# Fitting a nanobody to a rhodanese-like domain

How does a binder grip a surface where greasy side chains sit right beside charged ones? Covering hydrocarbon pays, but pulling a charge away from water costs energy unless it finds a partner. That is the problem at this site on a rhodanese-like domain-containing protein from Nitrospinota, where a helix runs into exposed loops.

The target sequence: MEHISADELHNRIATLSPEDLILDVRSPSEFNEGHIEGAQNTPHEEVTGEADSLKSHKTVYVHCKMGGRAKIAAEALQGAGLENIVCVSDGGMQRWIDMDWPVVK

The starting binder, a nanobody: EVQLVESGGGLVQPGGSLRLSCAASGRAFRDYVMGWFRQAPGQEREFVALINPDGDRTDYSDSAKGRFTISRDNAKNTVYLQMNSLKPEDTGVYFCAAREFYRINDWYWGQGTQVTVSS

In silico complex, binder last:
């Protein structure tokens, strides 16, 4: 399973296609306070319930606030048989906010 | 707003090549992610290729990899798609597309140019 930083996720925004998904595994309240535009929110405890829909994407980028929940979620999805997961395991929305990159609510 | 005009489509034999061009006008071209999509009759529009604002990062669909090359000339506000080793299944209308860097779901579309690969 590929692991990337929040900075590399930001670089990959440049080539995201409609076949790709950004999956934000923070709580709904954290998501509603600010998130990457176009991201889907599924709390990290619930991600395996969405495994079938997530398989339909070319690449699913799993991120959270700082990487810990993203690792848990990505491992659970890989264990459920997904082969299209990229884990944002170094940083996340905290790095995004610290860099003053755009968020939406 | 950005306006996009495609050109370079036509009829070509299998194994042939075409180069599509897309002229962009309006707001700052160099800030956009640019792409090419295609639509065959009776099918949904599908992703072909993307290129970042600086031109140093690209991505391709599986069907385009190794045969197609996207490029851009920011001085001319133009994006290109070099299509080689064309197959009948590449037939369709090819659309130039643009989005702002952070607006990943909000694409501007050109009118399209027809590509037909047939004997």
């Amino acid at each position: 399973m590929e692991h990337i930083s929040a900075d590399e996720l930001h670089n990959r925004i440049a080539t995201l296609s409609p076949e790709d998904l950004i999956l934000d595994v923070r709580s709904p309240s954290e998501f509603n306070e600010g998130h990457i535009e176009g991201a889907q929110n599924t709390p990290h405890e619930e991600v395996t319930g969405e495994a079938d829909s997530l398989k339909s994407h070319k690449t699913v980028y799993v991120h959270c606030k700082m990487g810990g929940r993203a690792k848990i979620a990505a491992e659970a999805l890989q264990g459920a048989g997904l082969e299209n997961i990229v884990c944002v395991s170094d940083g996340g929305m905290q790095r995004w906010i610290d860099m003053d990159w755009p968020v939406v609510k | 707003e950005v306006q996009l005009v495609e050109s370079g489509g036509g009829l070509v034999q299998p194994g042939g090549s075409l180069r599509l061009s897309c002229a962009a006008s309006g707001r700052a071209f160099r800030d956009y992610v640019m792409g090419w999509f295609r639509q065959a009759p009776g099918q949904e529009r599908e992703f072909v290729a993307l290129i970042n604002p600086d031109g140093d990062r690209t991505d391709y669909s599986d069907s385009a990899k190794g045969r197609f090359t996207i490029s851009r000339d920011n001085a001319k506000n133009t994006v290109y798609l070099q299509m080689n080793s064309l197959k009948p299944e590449d037939t369709g209308v090819y659309f130039c597309a643009a989005r702002e860097f952070y607006r990943i779901n909000d694409w501007y579309w050109g009118q399209g140019t027809q590509v037909t690969v047939s004997s």

Residues are numbered sequentially along each chain, without any antibody scheme. All structures and binding effects here are computed predictions, not laboratory measurements. Each mutant is built on and compared with the baseline, the best design so far.

## W107Y

The binder's Trp107, in CDR3, only grazes the target's Leu16 and Pro18. Can W107Y out-bind the baseline in the prediction? Yes, it can, and it becomes the new baseline.

Tyr107 grazes the same residues, while the binder's Leu50 loses contact with target Leu16. A smaller ring may fit more comfortably, but the contacts don't explain the gain.

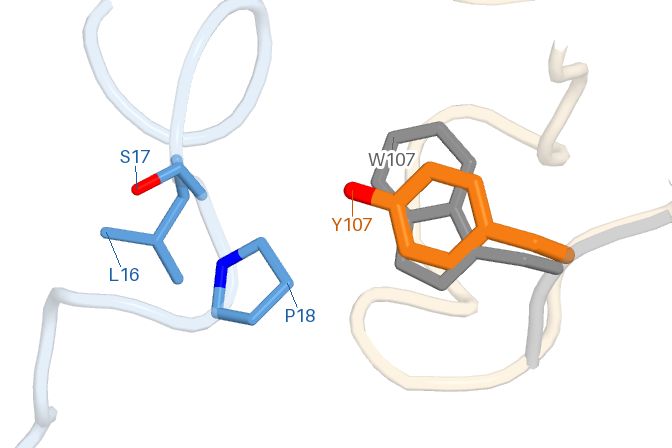
W107Y beside target Leu16, Ser17 and Pro18, with the old side chain gray, the new one orange and target residues blue. In every panel, a dashed line is a polar contact in that particular model; the text counts only contacts that most of the models share.

## E100P

Glu100, in the binder's CDR3, has no lasting contact with the target. Is E100P predicted to strengthen or weaken binding? To weaken it, so Glu100 stays.

Proline makes no lasting contact either. It restricts the backbone and removes an amide hydrogen, which may disturb the loop around it.

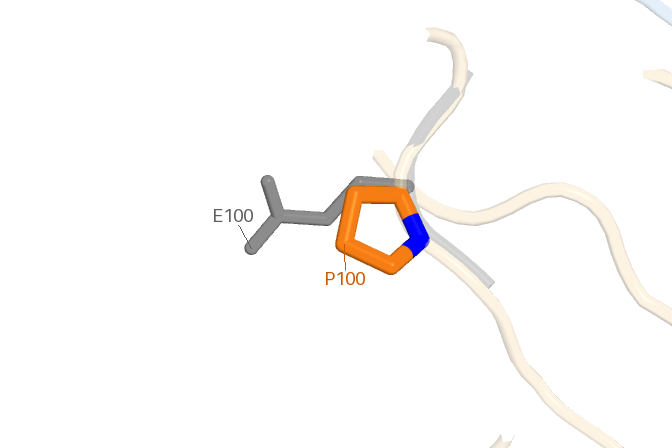
E100P, with no target residue near enough to be drawn.

## F101Q

The binder's Phe101, also in CDR3, lies against His10, Ile13 and Ala14 of the target helix. Would F101Q make the modelled binding worse or better? Neither, and the baseline stands.

Gln101 keeps only the Ala14 contact. The ring's wider reach apparently contributes little overall.

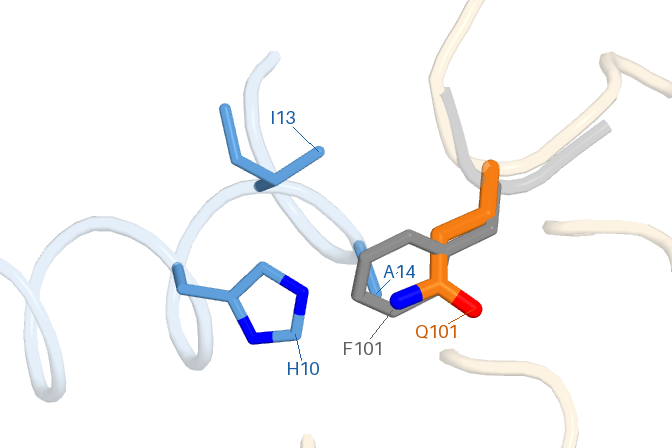
F101Q with target His10, Ile13 and Ala14.

## D106N

Asp106 in the binder's CDR3 sits near another negative charge, target Glu37. Imagine the baseline with only D106N changed: how would its predicted affinity compare? It is roughly unchanged, so Asp106 stays.

Neutral Asn106 removes the like-charge pairing but finds no steady partner. Water may already screen much of that repulsion.

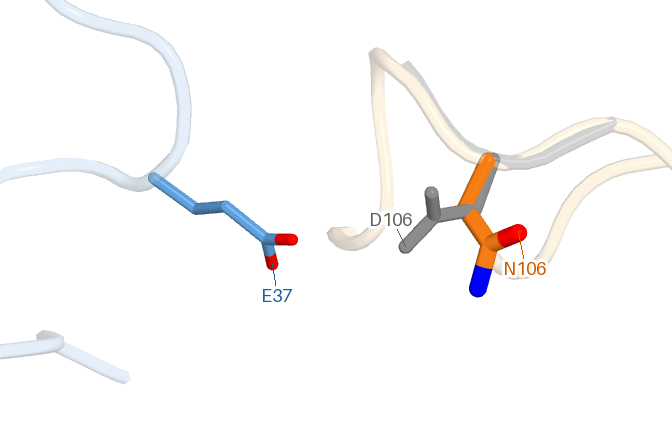
D106N near target Glu37.

## L50Y/R57Q

In the binder's CDR2, Leu50 rests on target Thr15 and Ser17, and Arg57 forms a salt bridge with target Glu8. What is the computed verdict on L50Y/R57Q? Strongly detrimental, and both mutations are dropped.

The model cannot place this mutant on the target with confidence. Tyrosine may crowd the surface, and glutamine cannot make a salt bridge, but the pair does not separate these effects.

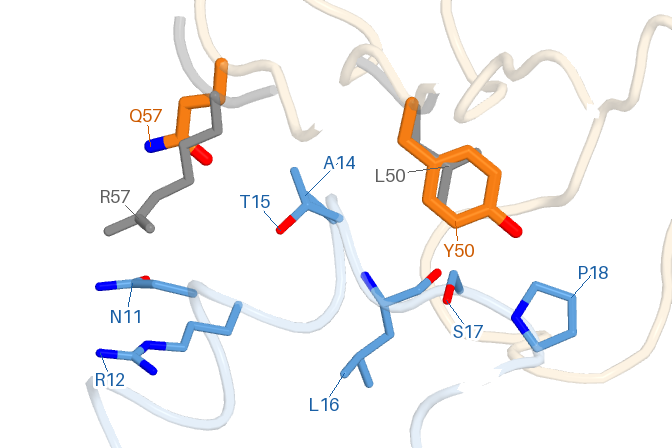
L50Y/R57Q with target Asn11, Arg12 and the stretch from Ala14 to Pro18.

## R57S

Here only the binder's Arg57, the partner of target Glu8, changes. Is R57S expected to out-bind the baseline? No, it falls short and is set aside.

Ser57 just brushes target Thr15. It probably lacks the reach and charge to engage the helix as arginine does, a loss that may also have hurt the preceding double mutant.

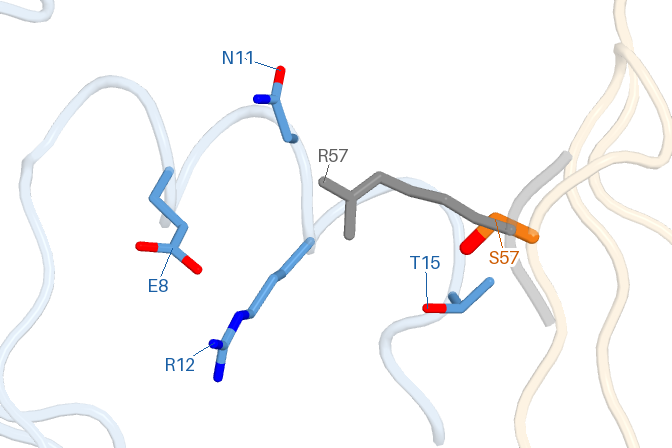
R57S with target Glu8, Asn11, Arg12 and Thr15.

## N105H

The binder's Asn105, in CDR3, makes glancing contact with target Gly38. Does N105H strengthen or weaken predicted binding? Neither; it stays about the same, and the baseline keeps Asn105.

His105 settles against Gly38 and hydrogen-bonds to its backbone. A new hydrogen bond need not pay, perhaps because it replaces one with water.

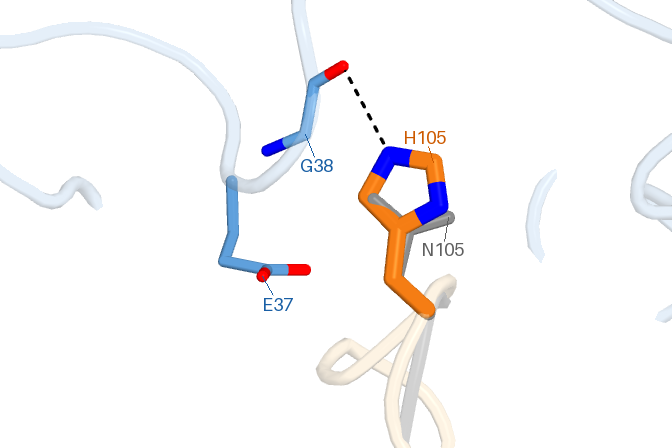
N105H beside target Glu37 and Gly38.

## V33L/Y107M

The binder's Val33, in CDR1, sits on target Ala14, while its Tyr107 skims target Leu16 and Pro18. Would V33L/Y107M leave the modelled binder worse or better? Far worse, so neither mutation is kept.

No reliable bound arrangement emerges. Leucine may be too long for the space over Ala14, or flexible methionine may be a poor substitute for a ring. Either or both could be responsible.

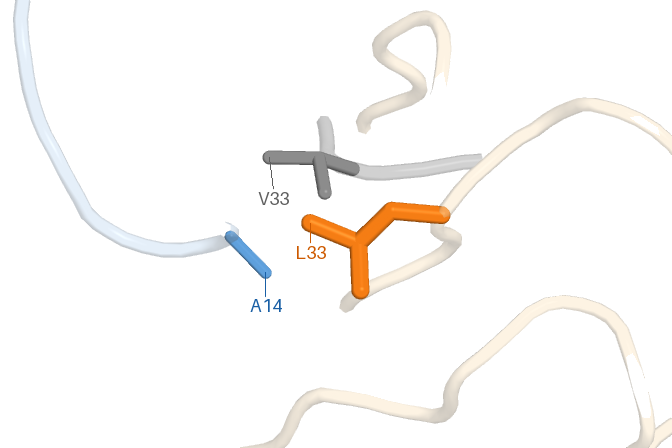
The V33L mutation of this pair, beside target Ala14.

## F101V/N105H

The binder's Phe101 covers target His10, Ile13 and Ala14, and its Asn105 barely reaches target Gly38. Picture the baseline with F101V/N105H: how does predicted affinity compare? It is higher, and the pair enters the baseline.

Val101 touches only Ala14, and His105 lies against Gly38. The binder's Tyr102 loses contact with target Trp96, and its Ile104 with target Leu16. Compact, branched valine may help the loop settle. Since N105H alone tied and F101V is untested alone, the gain could come from valine or from the combination.

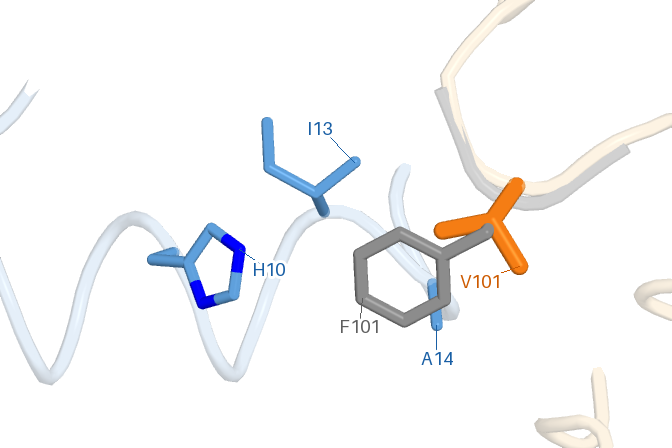
The F101V mutation of this pair, with target His10, Ile13 and Ala14.

## R103K

In this baseline, the binder's Arg103 in CDR3 only lightly touches target Glu37. The predicted verdict on R103K? Neutral, so arginine stays.

Lys103 makes the same faint contact. Both are long and positive, and so loose an encounter probably cannot tell them apart.

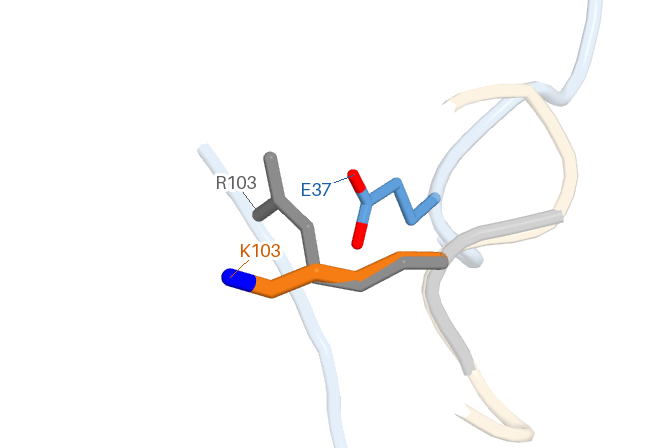
R103K near target Glu37.

## A28T/R103K

The binder's Ala28, in CDR1, has no persistent target contact, and its Arg103 grazes target Glu37. Can A28T/R103K beat the baseline in the model? No, it ties and is not carried forward.

Thr28 finds no partner, and Lys103 again grazes Glu37. As R103K also tied alone, threonine seems to add nothing.

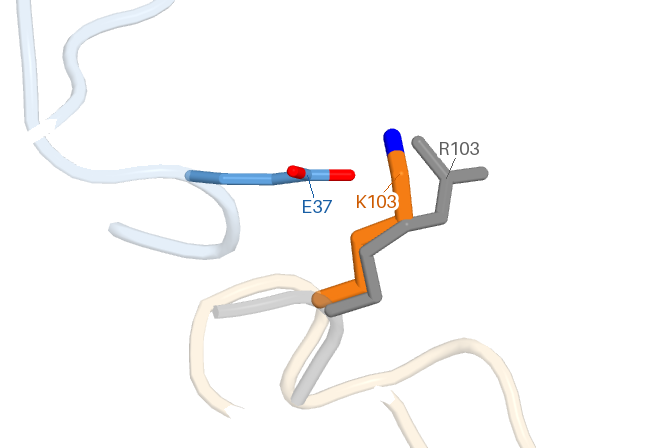
The R103K mutation of this pair, near target Glu37.

## D59K

The binder's Asp59, in CDR2, forms a salt bridge with target Lys58 but also lies near the negative target Asp20. Is D59K predicted to strengthen or weaken binding? To strengthen it, and Lys59 joins the baseline.

Lys59 bridges to Asp20, while the binder's framework Asp62 takes over as the partner of Lys58. The binder's Tyr60 loses a backbone hydrogen bond to Lys58, and its Ile104 regains target Leu16. The likely benefit is that repulsion becomes attraction without leaving Lys58 unpaired.

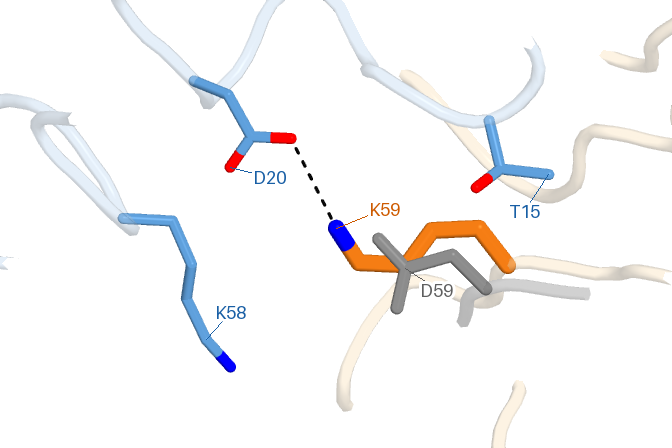
D59K with target Thr15, Asp20 and Lys58.

## R99P/Y102N

In the binder's CDR3, Arg99 hydrogen-bonds to the backbone of target Ile13 and Leu16. Its neighbor Tyr102 hydrogen-bonds to target His10 and nestles against His10, Ile13 and Pro102. Would R99P/Y102N make predicted binding worse or better? Much worse, and the baseline stands.

The model finds no convincing way to seat this mutant. Proline cannot donate arginine's hydrogen bonds, and asparagine lacks tyrosine's broad ring. Both losses plausibly matter, though their shares are unknown.

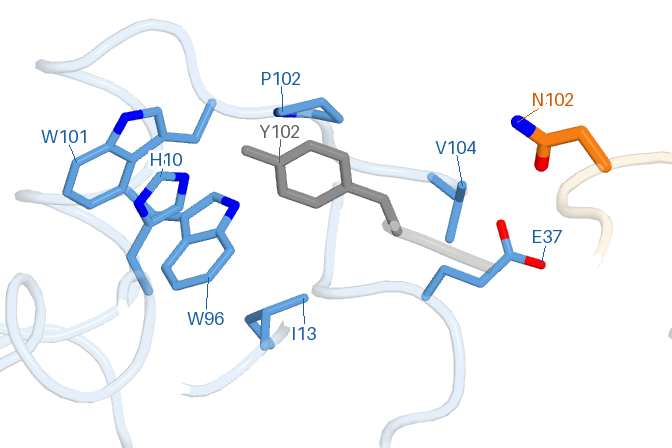
Y102N, with the mutant overlaid on the baseline pose, among target His10, Ile13, Glu37, Trp96, Trp101, Pro102 and Val104.

## Y107L

The binder's Tyr107 still only brushes target Leu16 and Pro18. Suppose Y107L is the sole change: how does the expected affinity compare? It is lower, so tyrosine stays.

Leu107 presses against target Pro18, as does the binder's His105, and the binder's Tyr102 regains target Trp96. But the binder's Phe47 loses Pro18, Ile104 loses target Gly38, and His105 gives up the hydrogen bond it makes to Gly38 in the baseline. Tyrosine may be the right size and shape to hold its neighbors in place.

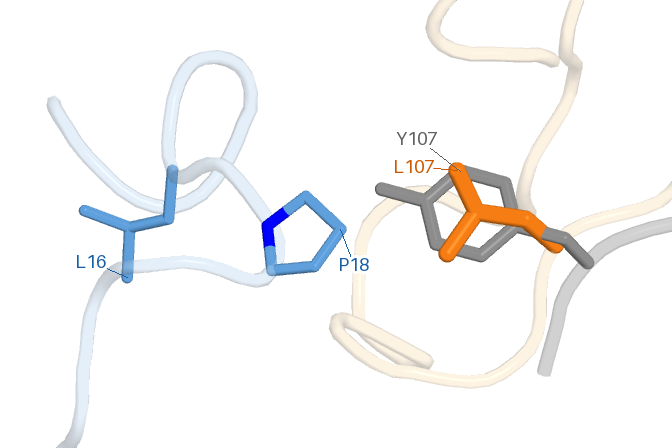
Y107L beside target Leu16 and Pro18.

## Y102G/I104L

The binder's Tyr102 engages target His10, Ile13 and Pro102, while its Ile104 rests on target Leu16 and Gly38. What is the modelled verdict on Y102G/I104L? Detrimental, and both mutations are discarded.

Gly102 barely reaches target Ile13 and Glu37. Leu104 contacts target Ile13, Leu16 and Ile22 and makes a backbone hydrogen bond with Glu37. Those contacts may fail to repay the missing ring, but leucine's own effect is not isolated.

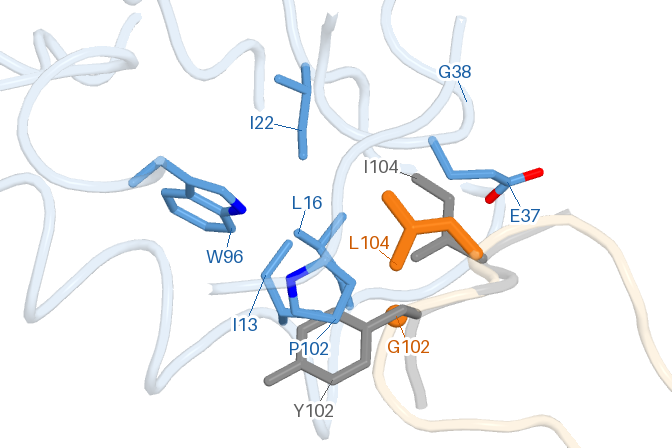
Y102G/I104L with target Ile13, Leu16, Ile22, Glu37, Gly38, Trp96 and Pro102.

## Y102Q

This time the binder's Tyr102, with its hold on target His10, Ile13 and Pro102, changes alone. Is Y102Q predicted to out-bind the baseline? No, it falls short, and tyrosine is retained.

Gln102 keeps Pro102 but loses His10 and Ile13. Although glutamine can form hydrogen bonds, this spot seems to need a ring that fills space while positioning a polar group.

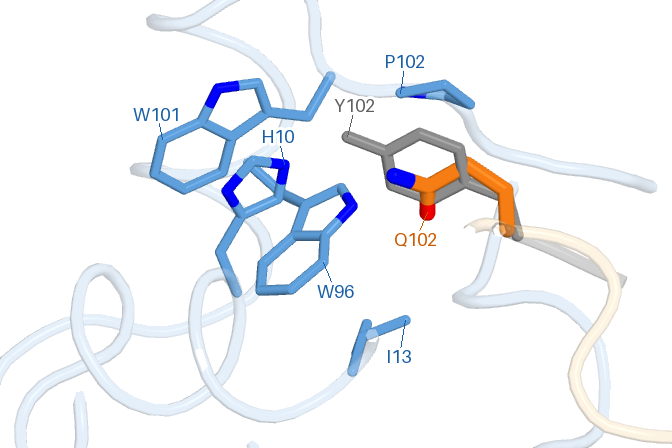
Y102Q with target His10, Ile13, Trp96, Trp101 and Pro102.

## What this target wants

The best design carries D59K/F101V/N105H/W107Y. It is predicted to bind far better than the starting nanobody, with a confidently modelled interface.

Its sequence: EVQLVESGGGLVQPGGSLRLSCAASGRAFRDYVMGWFRQAPGQEREFVALINPDGDRTKYSDSAKGRFTISRDNAKNTVYLQMNSLKPEDTGVYFCAAREVYRIHDYYWGQGTQVTVSS

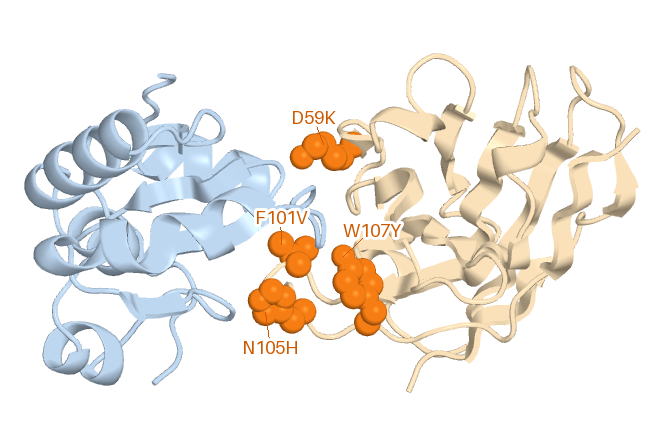
The final complex, with the target pale blue, the binder pale orange and the side chains that differ from the start as orange spheres.

The predictions favor a binder centered on the target's stretch from His10 to Asp20. In CDR3, they favor keeping Tyr102 against target His10, Ile13 and Pro102. The binder's Arg99 supplies hydrogen bonds to the target backbone and its Ile104 covers Leu16 and Gly38, though neither is tested alone. The same caveat applies to its Val33 and Leu50, modest hydrophobic residues over target Ala14, Thr15 and Ser17. Framework Phe37 and Phe47 cover target Pro18.

Charge seems to matter selectively. The models prefer lysine at binder position 59, facing target Asp20, with the binder's Asp62 pairing with target Lys58. They prefer arginine to serine at 57, although in the final model it rests on target Asn11 without the Glu8 salt bridge. Near target Glu37, lysine does as well as arginine at binder position 103, and neutralizing Asp106 gains nothing.

Elsewhere on the binder, the predictions favor tyrosine over tryptophan or leucine at 107, and compact Val101 together with His105. They argue against proline at 100, against losing the ring at 102, and against the bulkier residues at 33 and 50, at least in the pairs tried.